# Designing a nanobody against a DUF6948 protein

The surface this nanobody covers is made of a helix near the target's C-terminus and the strands and loops beside it, a mix of nonpolar, polar and charged side chains. The target is a DUF6948 domain-containing protein from Xanthomonadales, and the sequence may be just one domain of it. Every structure and binding effect described here is computed, and none is an experimental result.

Target sequence: MTAKKTASRPVIVCTEHRGVFFGYADDTSGNTIKLERARMAIRFGTTRGLVELAETGPTSSSKVSARADVDIRKVTAVFEVTPAAVEKWENA

Starting nanobody: QVQLQESGGGLVQAGGSLRLSCAASGNISSIDYMGWYRQAPGKEREFVAAIYSSGRLFYADSVKGRFTISRDNAKNTVYLQMNSLKPEDTAVYYCASGWRSYWGQGTQVTVSS

Predicted structure:
């Protein structure tokens, strides 16, 4: 069955201990998510908080981590990321 | 692996129209995103328009109301209908898939005043 045949898509994943990660996932169901090429928001650098990171992406005031593959545990939220925001995350 | 081939670029007068095509081949069942980007000389590549496999559409503010993205699933082809073209739309237009993992070679669009 090909119900989970999708390519990885960009998401922001939040964790119980206030972790906020941008990355690519092919399955966001459940409490564990495997993220590829993930970047952590070290400092949001936004005026509207987390929602801005998903809608328009990090700013010149943001600080984000280097990329790593990560298994996220204890997921509390998953946000869809707009194409415009993806460009900002990739260029940060 | 996915291969993308753009076509439909050319020279057009301001106010005119062009339709770009992006034909996808290879492992296309894994594609959940097709997008158009453009890059003018000396400028950063910028997002133009995208269509998700769900049918959701996104447009950059600079092209809203003038450009329309669409898809023909039978042909595995995504189109960008560009109307009311302006000289500032002059750029190489790239098709992308797999969230920047797959890129076409680009097609030149030149809008003369």
């Amino acid at each position: 069955m090909t119900a989970k045949k999708t390519a990885s898509r960009p998401v922001i994943v939040c964790t119980e201990h206030r972790g906020v990660f941008f990355g690519y996932a092919d399955d966001t169901s459940g409490n564990t998510i495997k993220l590829e090429r993930a970047r952590m928001a070290i400092r949001f650098g936004t005026t509207r908080g987390l929602v801005e990171l998903a809608e328009t992406g990090p700013t010149s005031s943001s600080k984000v981590s280097a990329r790593a593959d990560v298994d996220i545990r204890k997921v509390t939220a998953v946000f869809e990321v707009t194409p415009a925001a993806v460009e900002k995350w990739e260029n940060a | 692996q996915v291969q993308l081939q753009e076509s439909g670029g050319g020279l057009v007068q301001a106010g005119g129209s062009l339709r770009l095509s992006c034909a996808a081949s290879g492992n296309i069942s894994s594609i959940d995103y097709m997008g158009w980007y453009r890059q003018a000389p000396g400028k950063e590549r910028e997002f133009v328009a995208a269509i998700y496999s769900s049918g959701r559409l996104f447009y950059a503010d600079s092209v809203k109301g003038r450009f329309t993205i669409s898809r023909d699933n039978a042909k595995n082809t995504v189109y960008l209908q560009m109307n009311s073209l302006k000289p500032e739309d002059t750029a190489v237009y790239y098709c992308a898939s797999g969230w920047r993992s797959y890129w076409g070679q680009g097609t030149q669009v030149t809008v003369s005043s």

Nanobody residues are numbered sequentially along the chain, without an antibody numbering scheme. The starting design has no reliably modelled position on the target. Each round edits the best design so far and is compared with it.

Round 1. Asp32Gly/Phe58Pro, in CDR1 and CDR2, is predicted to be harmful. Neither version docks convincingly, so there are no contacts to explain the difference, and the starting design stays.

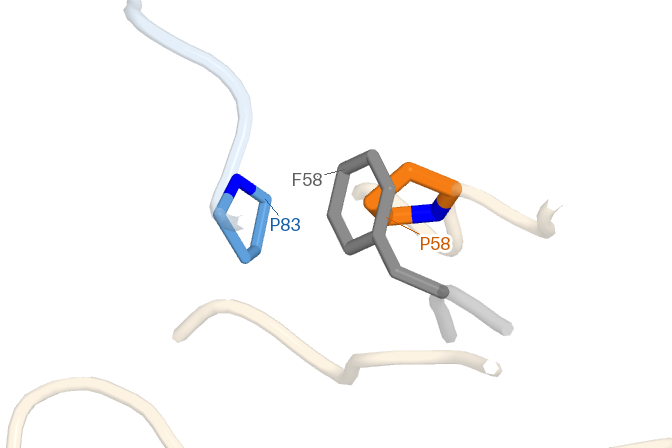
Phe58Pro near target Pro83, with the old side chain in gray, the new one in orange and target residues in blue. Dashes in these pictures mark polar contacts in a single prediction; a bond that most other predictions lack is treated as absent in the text.

Round 2. Ala50Gly, in CDR2, is favored by the calculation and is carried forward. The nanobody now has a credible placement, although Gly50 makes no consistent contact with the target. The effect is presumably indirect: removing a methyl group may give neighboring side chains room to settle.

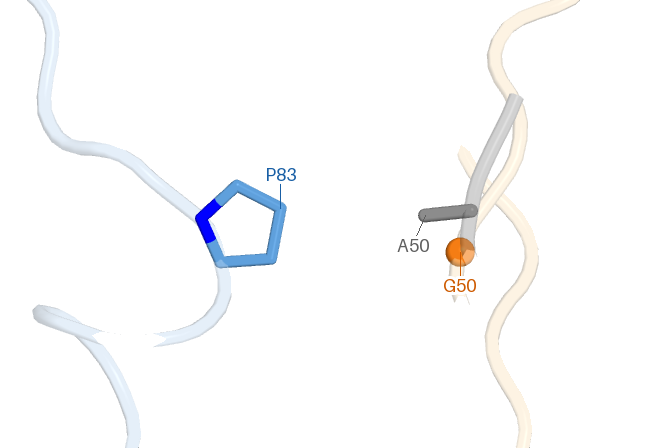
Ala50Gly with target Pro83.

Round 3. Arg56Phe/Phe58Leu underperforms badly in silico. In the best design so far, these CDR2 residues sit along one stretch of the target, Arg56 forming a salt bridge with its Glu80 and Phe58 resting on its Thr82 and Pro83. The variant removes the charge and the original ring together and no longer docks reliably, so either loss could be responsible.

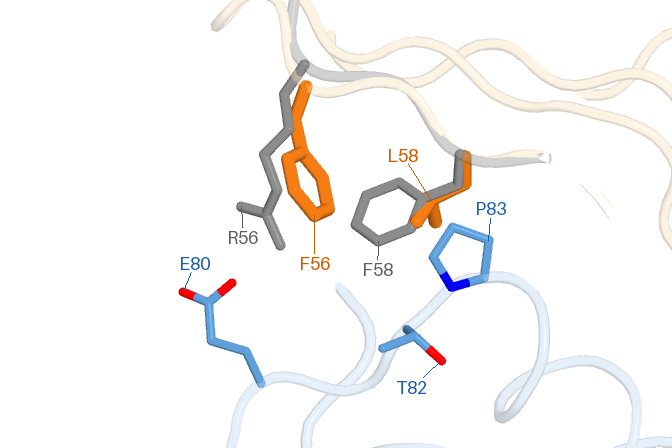
Arg56Phe/Phe58Leu laid onto the earlier design's pose, with target Glu80, Thr82 and Pro83.

Round 4. Trp99Val, in CDR3, is expected to give a weaker binder. The tryptophan spans the target's Pro10, Tyr24, Pro83 and Val86, while valine reaches only Pro10 and Val86. The nanobody shifts and its Arg100 gains packing against target Glu87, but this apparently cannot replace a broad ring on a nonpolar patch.

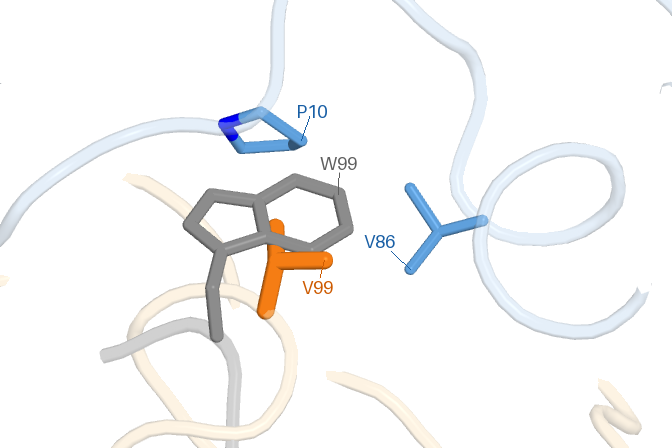
Trp99Val with target Pro10 and Val86, the old binder laid onto the new pose.

Round 5. Asp32Tyr is predicted to be deleterious. This CDR1 aspartate has no lasting contact with the target, yet with tyrosine the placement becomes uncertain. The contacts do not explain why.

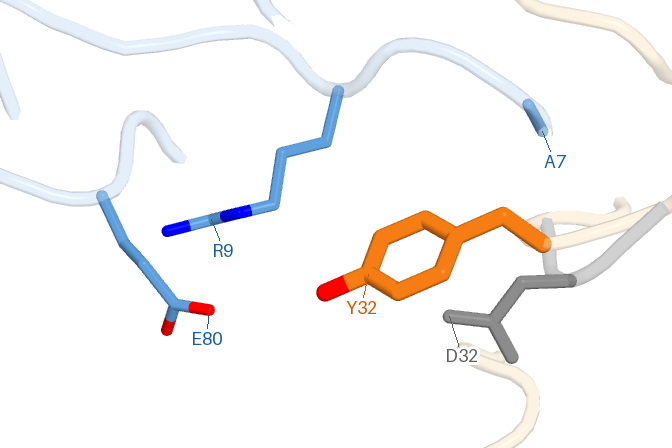
Asp32Tyr with target Ala7, Arg9 and Glu80.

Round 6. Phe58Leu, now on its own, is disfavored by the calculation. The phenylalanine lies against target Thr82 and Pro83, and without it no dependable pose emerges. Leucine is also hydrophobic, so the likely advantage of phenylalanine is its flat aromatic face, which suits a proline ring.

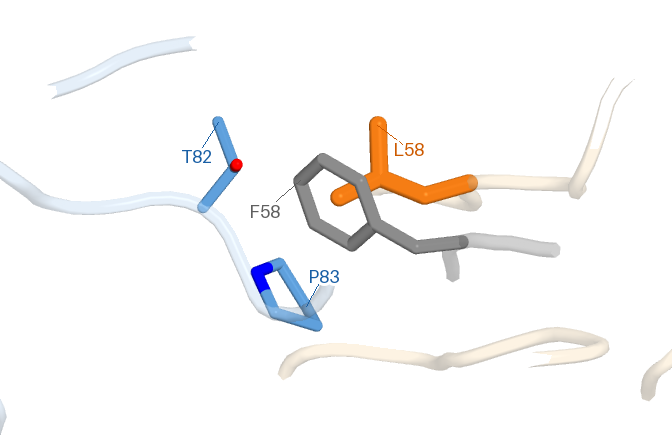
Phe58Leu with target Thr82 and Pro83.

Round 7. Trp99Met/Arg100Phe is predicted to be very harmful. It gives up the tryptophan on the nonpolar patch along with an arginine that pairs with target Glu87 and leans on Glu90. The variant cannot be placed with confidence, and the two CDR3 edits cannot be judged separately.

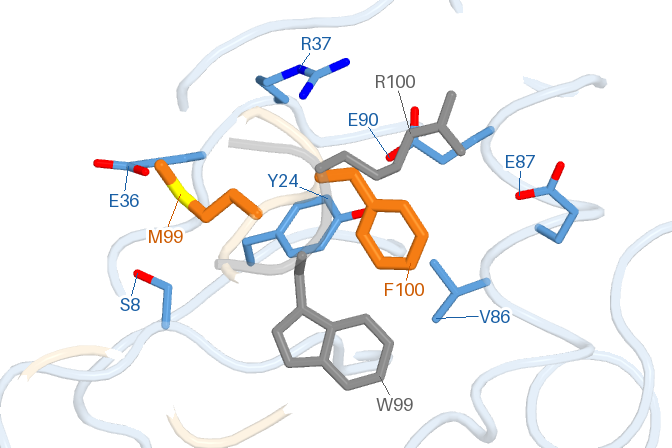
Trp99Met/Arg100Phe with target Ser8, Tyr24, Glu36, Arg37, Val86, Glu87 and Glu90.

Round 8. Tyr52Phe, in CDR2, is predicted to be neutral. The tyrosine only grazes target Pro83, and phenylalanine sits more fully against it. The hydroxyl seems dispensable, but the closer contact brings no clear gain and the edit is not kept.

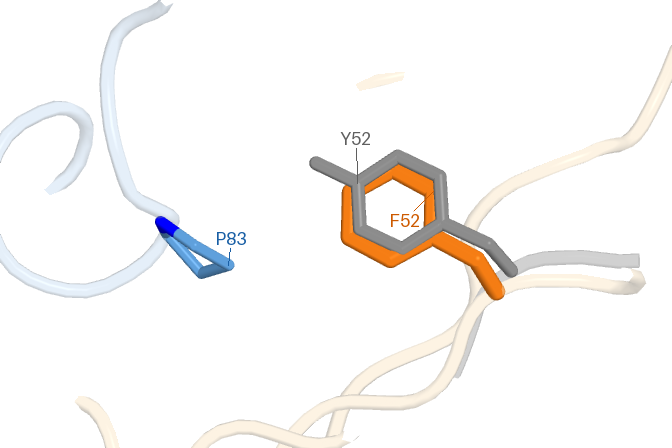
Tyr52Phe with target Pro83.

Round 9. With Ser101Trp, predicted binding is about unchanged. The CDR3 serine has no regular partner, and tryptophan just brushes target Arg37. There appears to be room for bulk here, though this ring finds little to do, and serine stays.

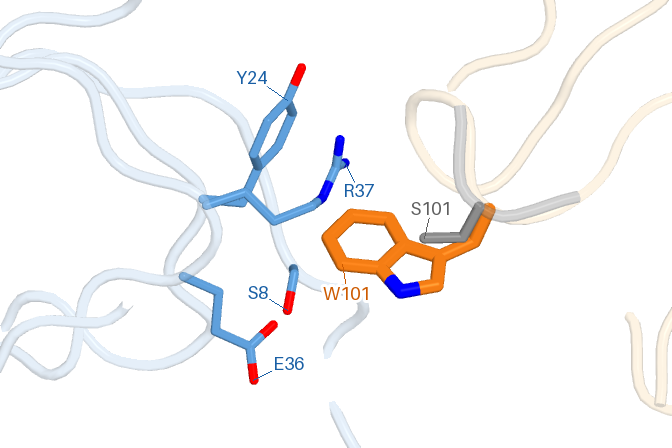
Ser101Trp with target Ser8, Tyr24, Glu36 and Arg37.

Round 10. Trp99Ile/Arg100Asp is strongly disfavored by the calculation. A small branched side chain replaces the ring covering target Pro10, Tyr24, Pro83 and Val86, and the charge that paired with target Glu87 is reversed. No trustworthy pose remains, and this round cannot say which edit matters more.

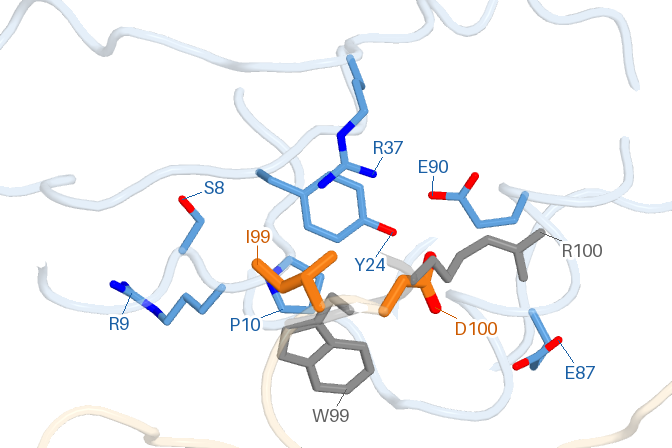
Trp99Ile/Arg100Asp with target Ser8, Arg9, Pro10, Tyr24, Arg37, Glu87 and Glu90.

Round 11. Ser29Val/Arg100Asp outperforms the best design so far by a wide margin in silico, and both edits are carried forward. Position 29, in CDR1, has no persistent target contact before or after. Position 100 switches partners: arginine engaged target Glu87 and Glu90, whereas aspartate forms a salt bridge with target Arg37. The nanobody's framework Arg45 takes over the pairing with Glu87.

Serving both target charges is a plausible reason for the gain, though neither edit is tested alone. The result also suggests that losing Trp99 was the main trouble in round 10.

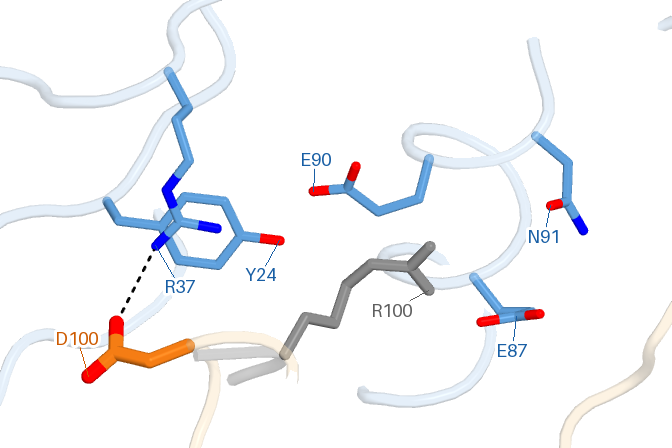
Arg100Asp with target Tyr24, Arg37, Glu87, Glu90 and Asn91.

Round 12. Trp99Gly/Asp100Tyr is expected to make a much weaker binder. By now Trp99 both covers its patch and makes a backbone hydrogen bond to target Arg37, the salt bridge partner of Asp100. Stripping away the ring and the negative charge together leaves the docking unresolved.

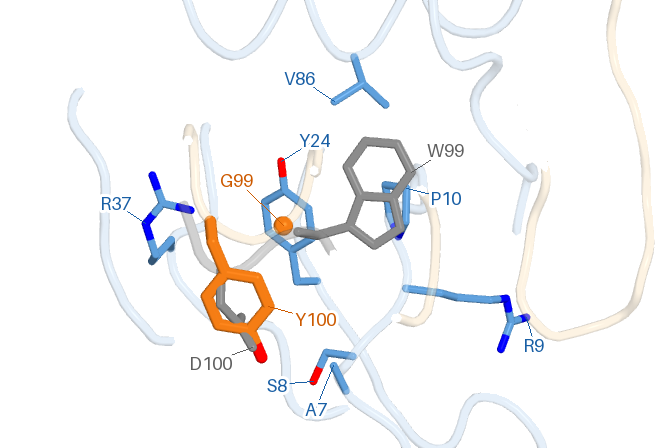
Trp99Gly/Asp100Tyr with target Ala7, Ser8, Arg9, Pro10, Tyr24, Arg37 and Val86.

Round 13. Arg56Lys/Trp99Tyr is predicted to be highly deleterious. Lysine keeps the salt bridge with target Glu80, and tyrosine still meets target Pro10, Tyr24 and Val86. However, position 99 loses Pro83 and the backbone hydrogen bond to Arg37, and the nanobody's Asp100 loses its salt bridge too. This suggests that tryptophan helps position the CDR3 loop, although lysine may share the blame.

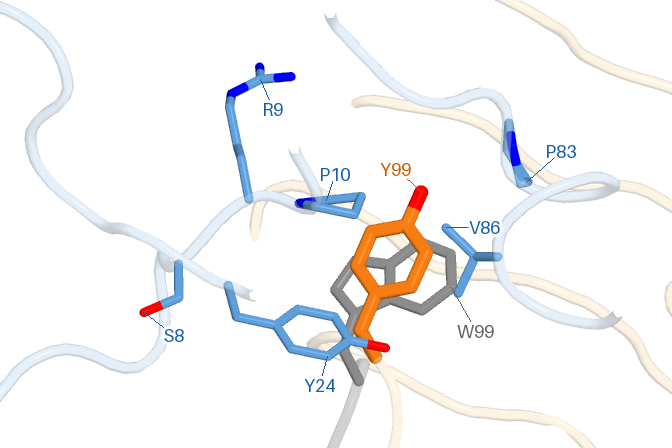
Trp99Tyr with target Ser8, Arg9, Pro10, Tyr24, Pro83 and Val86.

Round 14. The calculation heavily disfavors Arg56Thr. Threonine is short and uncharged, so it cannot reproduce the salt bridge with target Glu80, and the nanobody has no settled placement. As a single edit, this is the clearest sign that Arg56 matters.

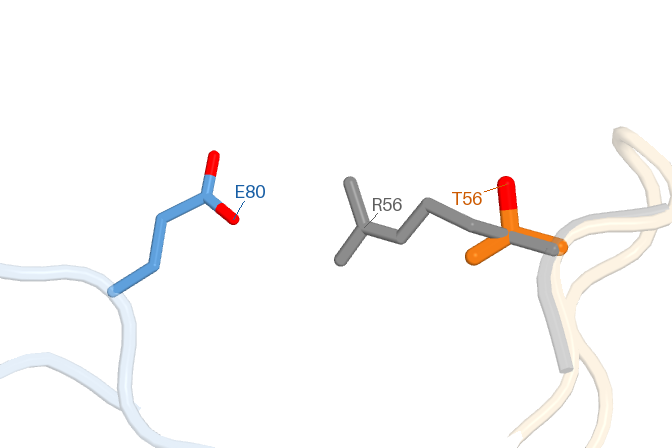
Arg56Thr laid onto the earlier design's pose, with target Glu80.

Round 15. Tyr33Lys/Arg56Trp falls far short in silico. It replaces a CDR1 ring lying on target Pro83 with a charged chain, and the partner of target Glu80 with an uncharged ring. The docking becomes unreliable. Since losing Arg56 alone is already costly, this says little about Tyr33.

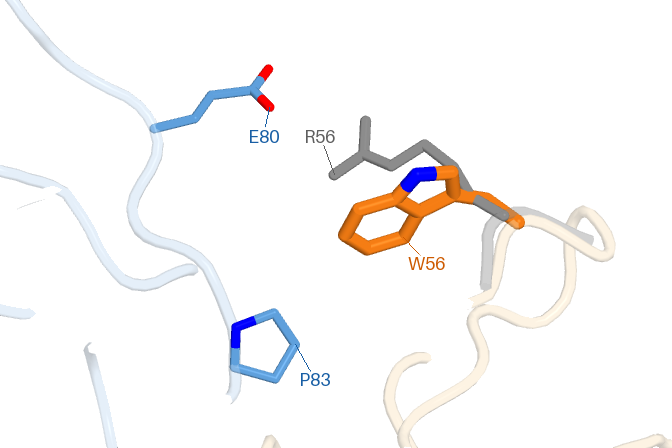
Arg56Trp laid onto the earlier design's pose, with target Glu80 and Pro83.

Round 16. Ser54Asn/Ser101Arg is predicted to be beneficial, and both edits are kept. Position 54, in CDR2, has no stable target contact in either form. Arg101 reaches the helix as serine did not, forming a salt bridge with target Glu87 and lying against Glu90, while the nanobody's Arg45 gives up its own bridge to Glu87. Alongside the neutral tryptophan of round 9, this hints that charge counts for more than bulk at 101, though Asn54 may contribute.

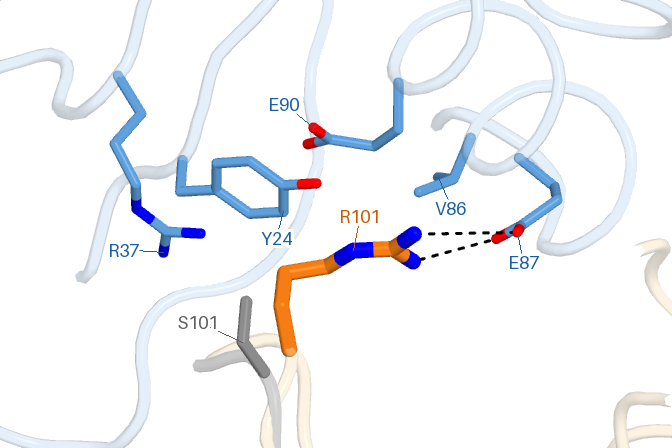
Ser101Arg with target Tyr24, Arg37, Val86, Glu87 and Glu90.

Round 17. Arg56Pro/Phe58Arg is expected to bind far more weakly. It removes both the salt bridge to target Glu80 and the ring on target Thr82 and Pro83, and proline may also distort CDR2. With no convincing pose, there is no sign that an arginine at 58 can stand in for the one at 56.

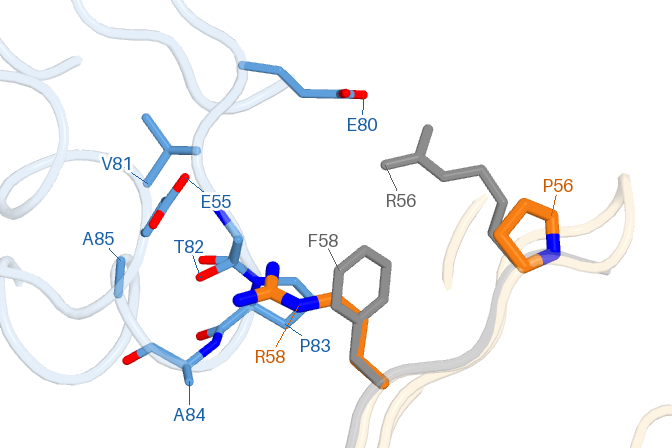
Arg56Pro/Phe58Arg laid onto the earlier design's pose, with target Glu55, Glu80, Val81, Thr82, Pro83, Ala84 and Ala85.

The best design overall comes from round 16 and carries Ser29Val/Ala50Gly/Ser54Asn/Arg100Asp/Ser101Arg. It has a confidently modelled interface and is predicted to be a much stronger binder than the starting nanobody.

Final nanobody: QVQLQESGGGLVQAGGSLRLSCAASGNIVSIDYMGWYRQAPGKEREFVAGIYSNGRLFYADSVKGRFTISRDNAKNTVYLQMNSLKPEDTAVYYCASGWDRYWGQGTQVTVSS

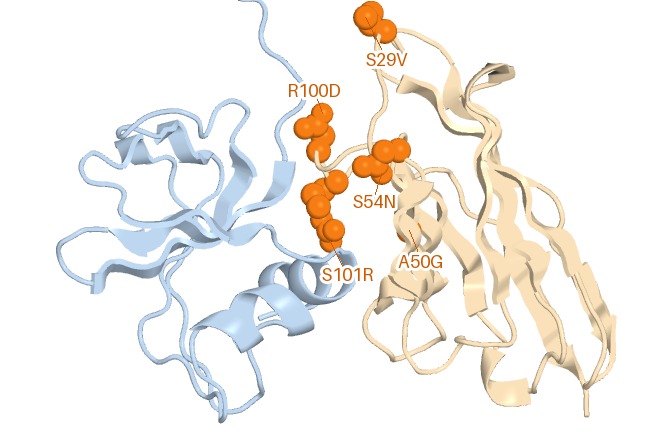
The final complex, with the target in pale blue, the binder in pale orange and side chains that differ from the start as orange spheres.

For this target, the predictions favor aromatic rings on the nonpolar surface around its Pro83. Nanobody Trp99 covers that proline along with Pro10, Tyr24 and Val86, while Phe58 and Tyr33 also rest on it. The framework contributes as well, though no round edits it: Phe47 lies on target Pro83, Ala84 and Glu87, Tyr37 on Glu87, and Glu44 and Arg45 meet Asn91.

Around that core, the predictions favor complementary charges: Arg56 for target Glu80, Asp100 for target Arg37, and Arg101 for target Glu87. They also favor glycine over alanine at nanobody position 50, and tolerate either tyrosine or phenylalanine at 52. The changes they argue against are shrinking Trp99, giving up the ring at 58, removing the positive charge at 56 and putting tyrosine at 32.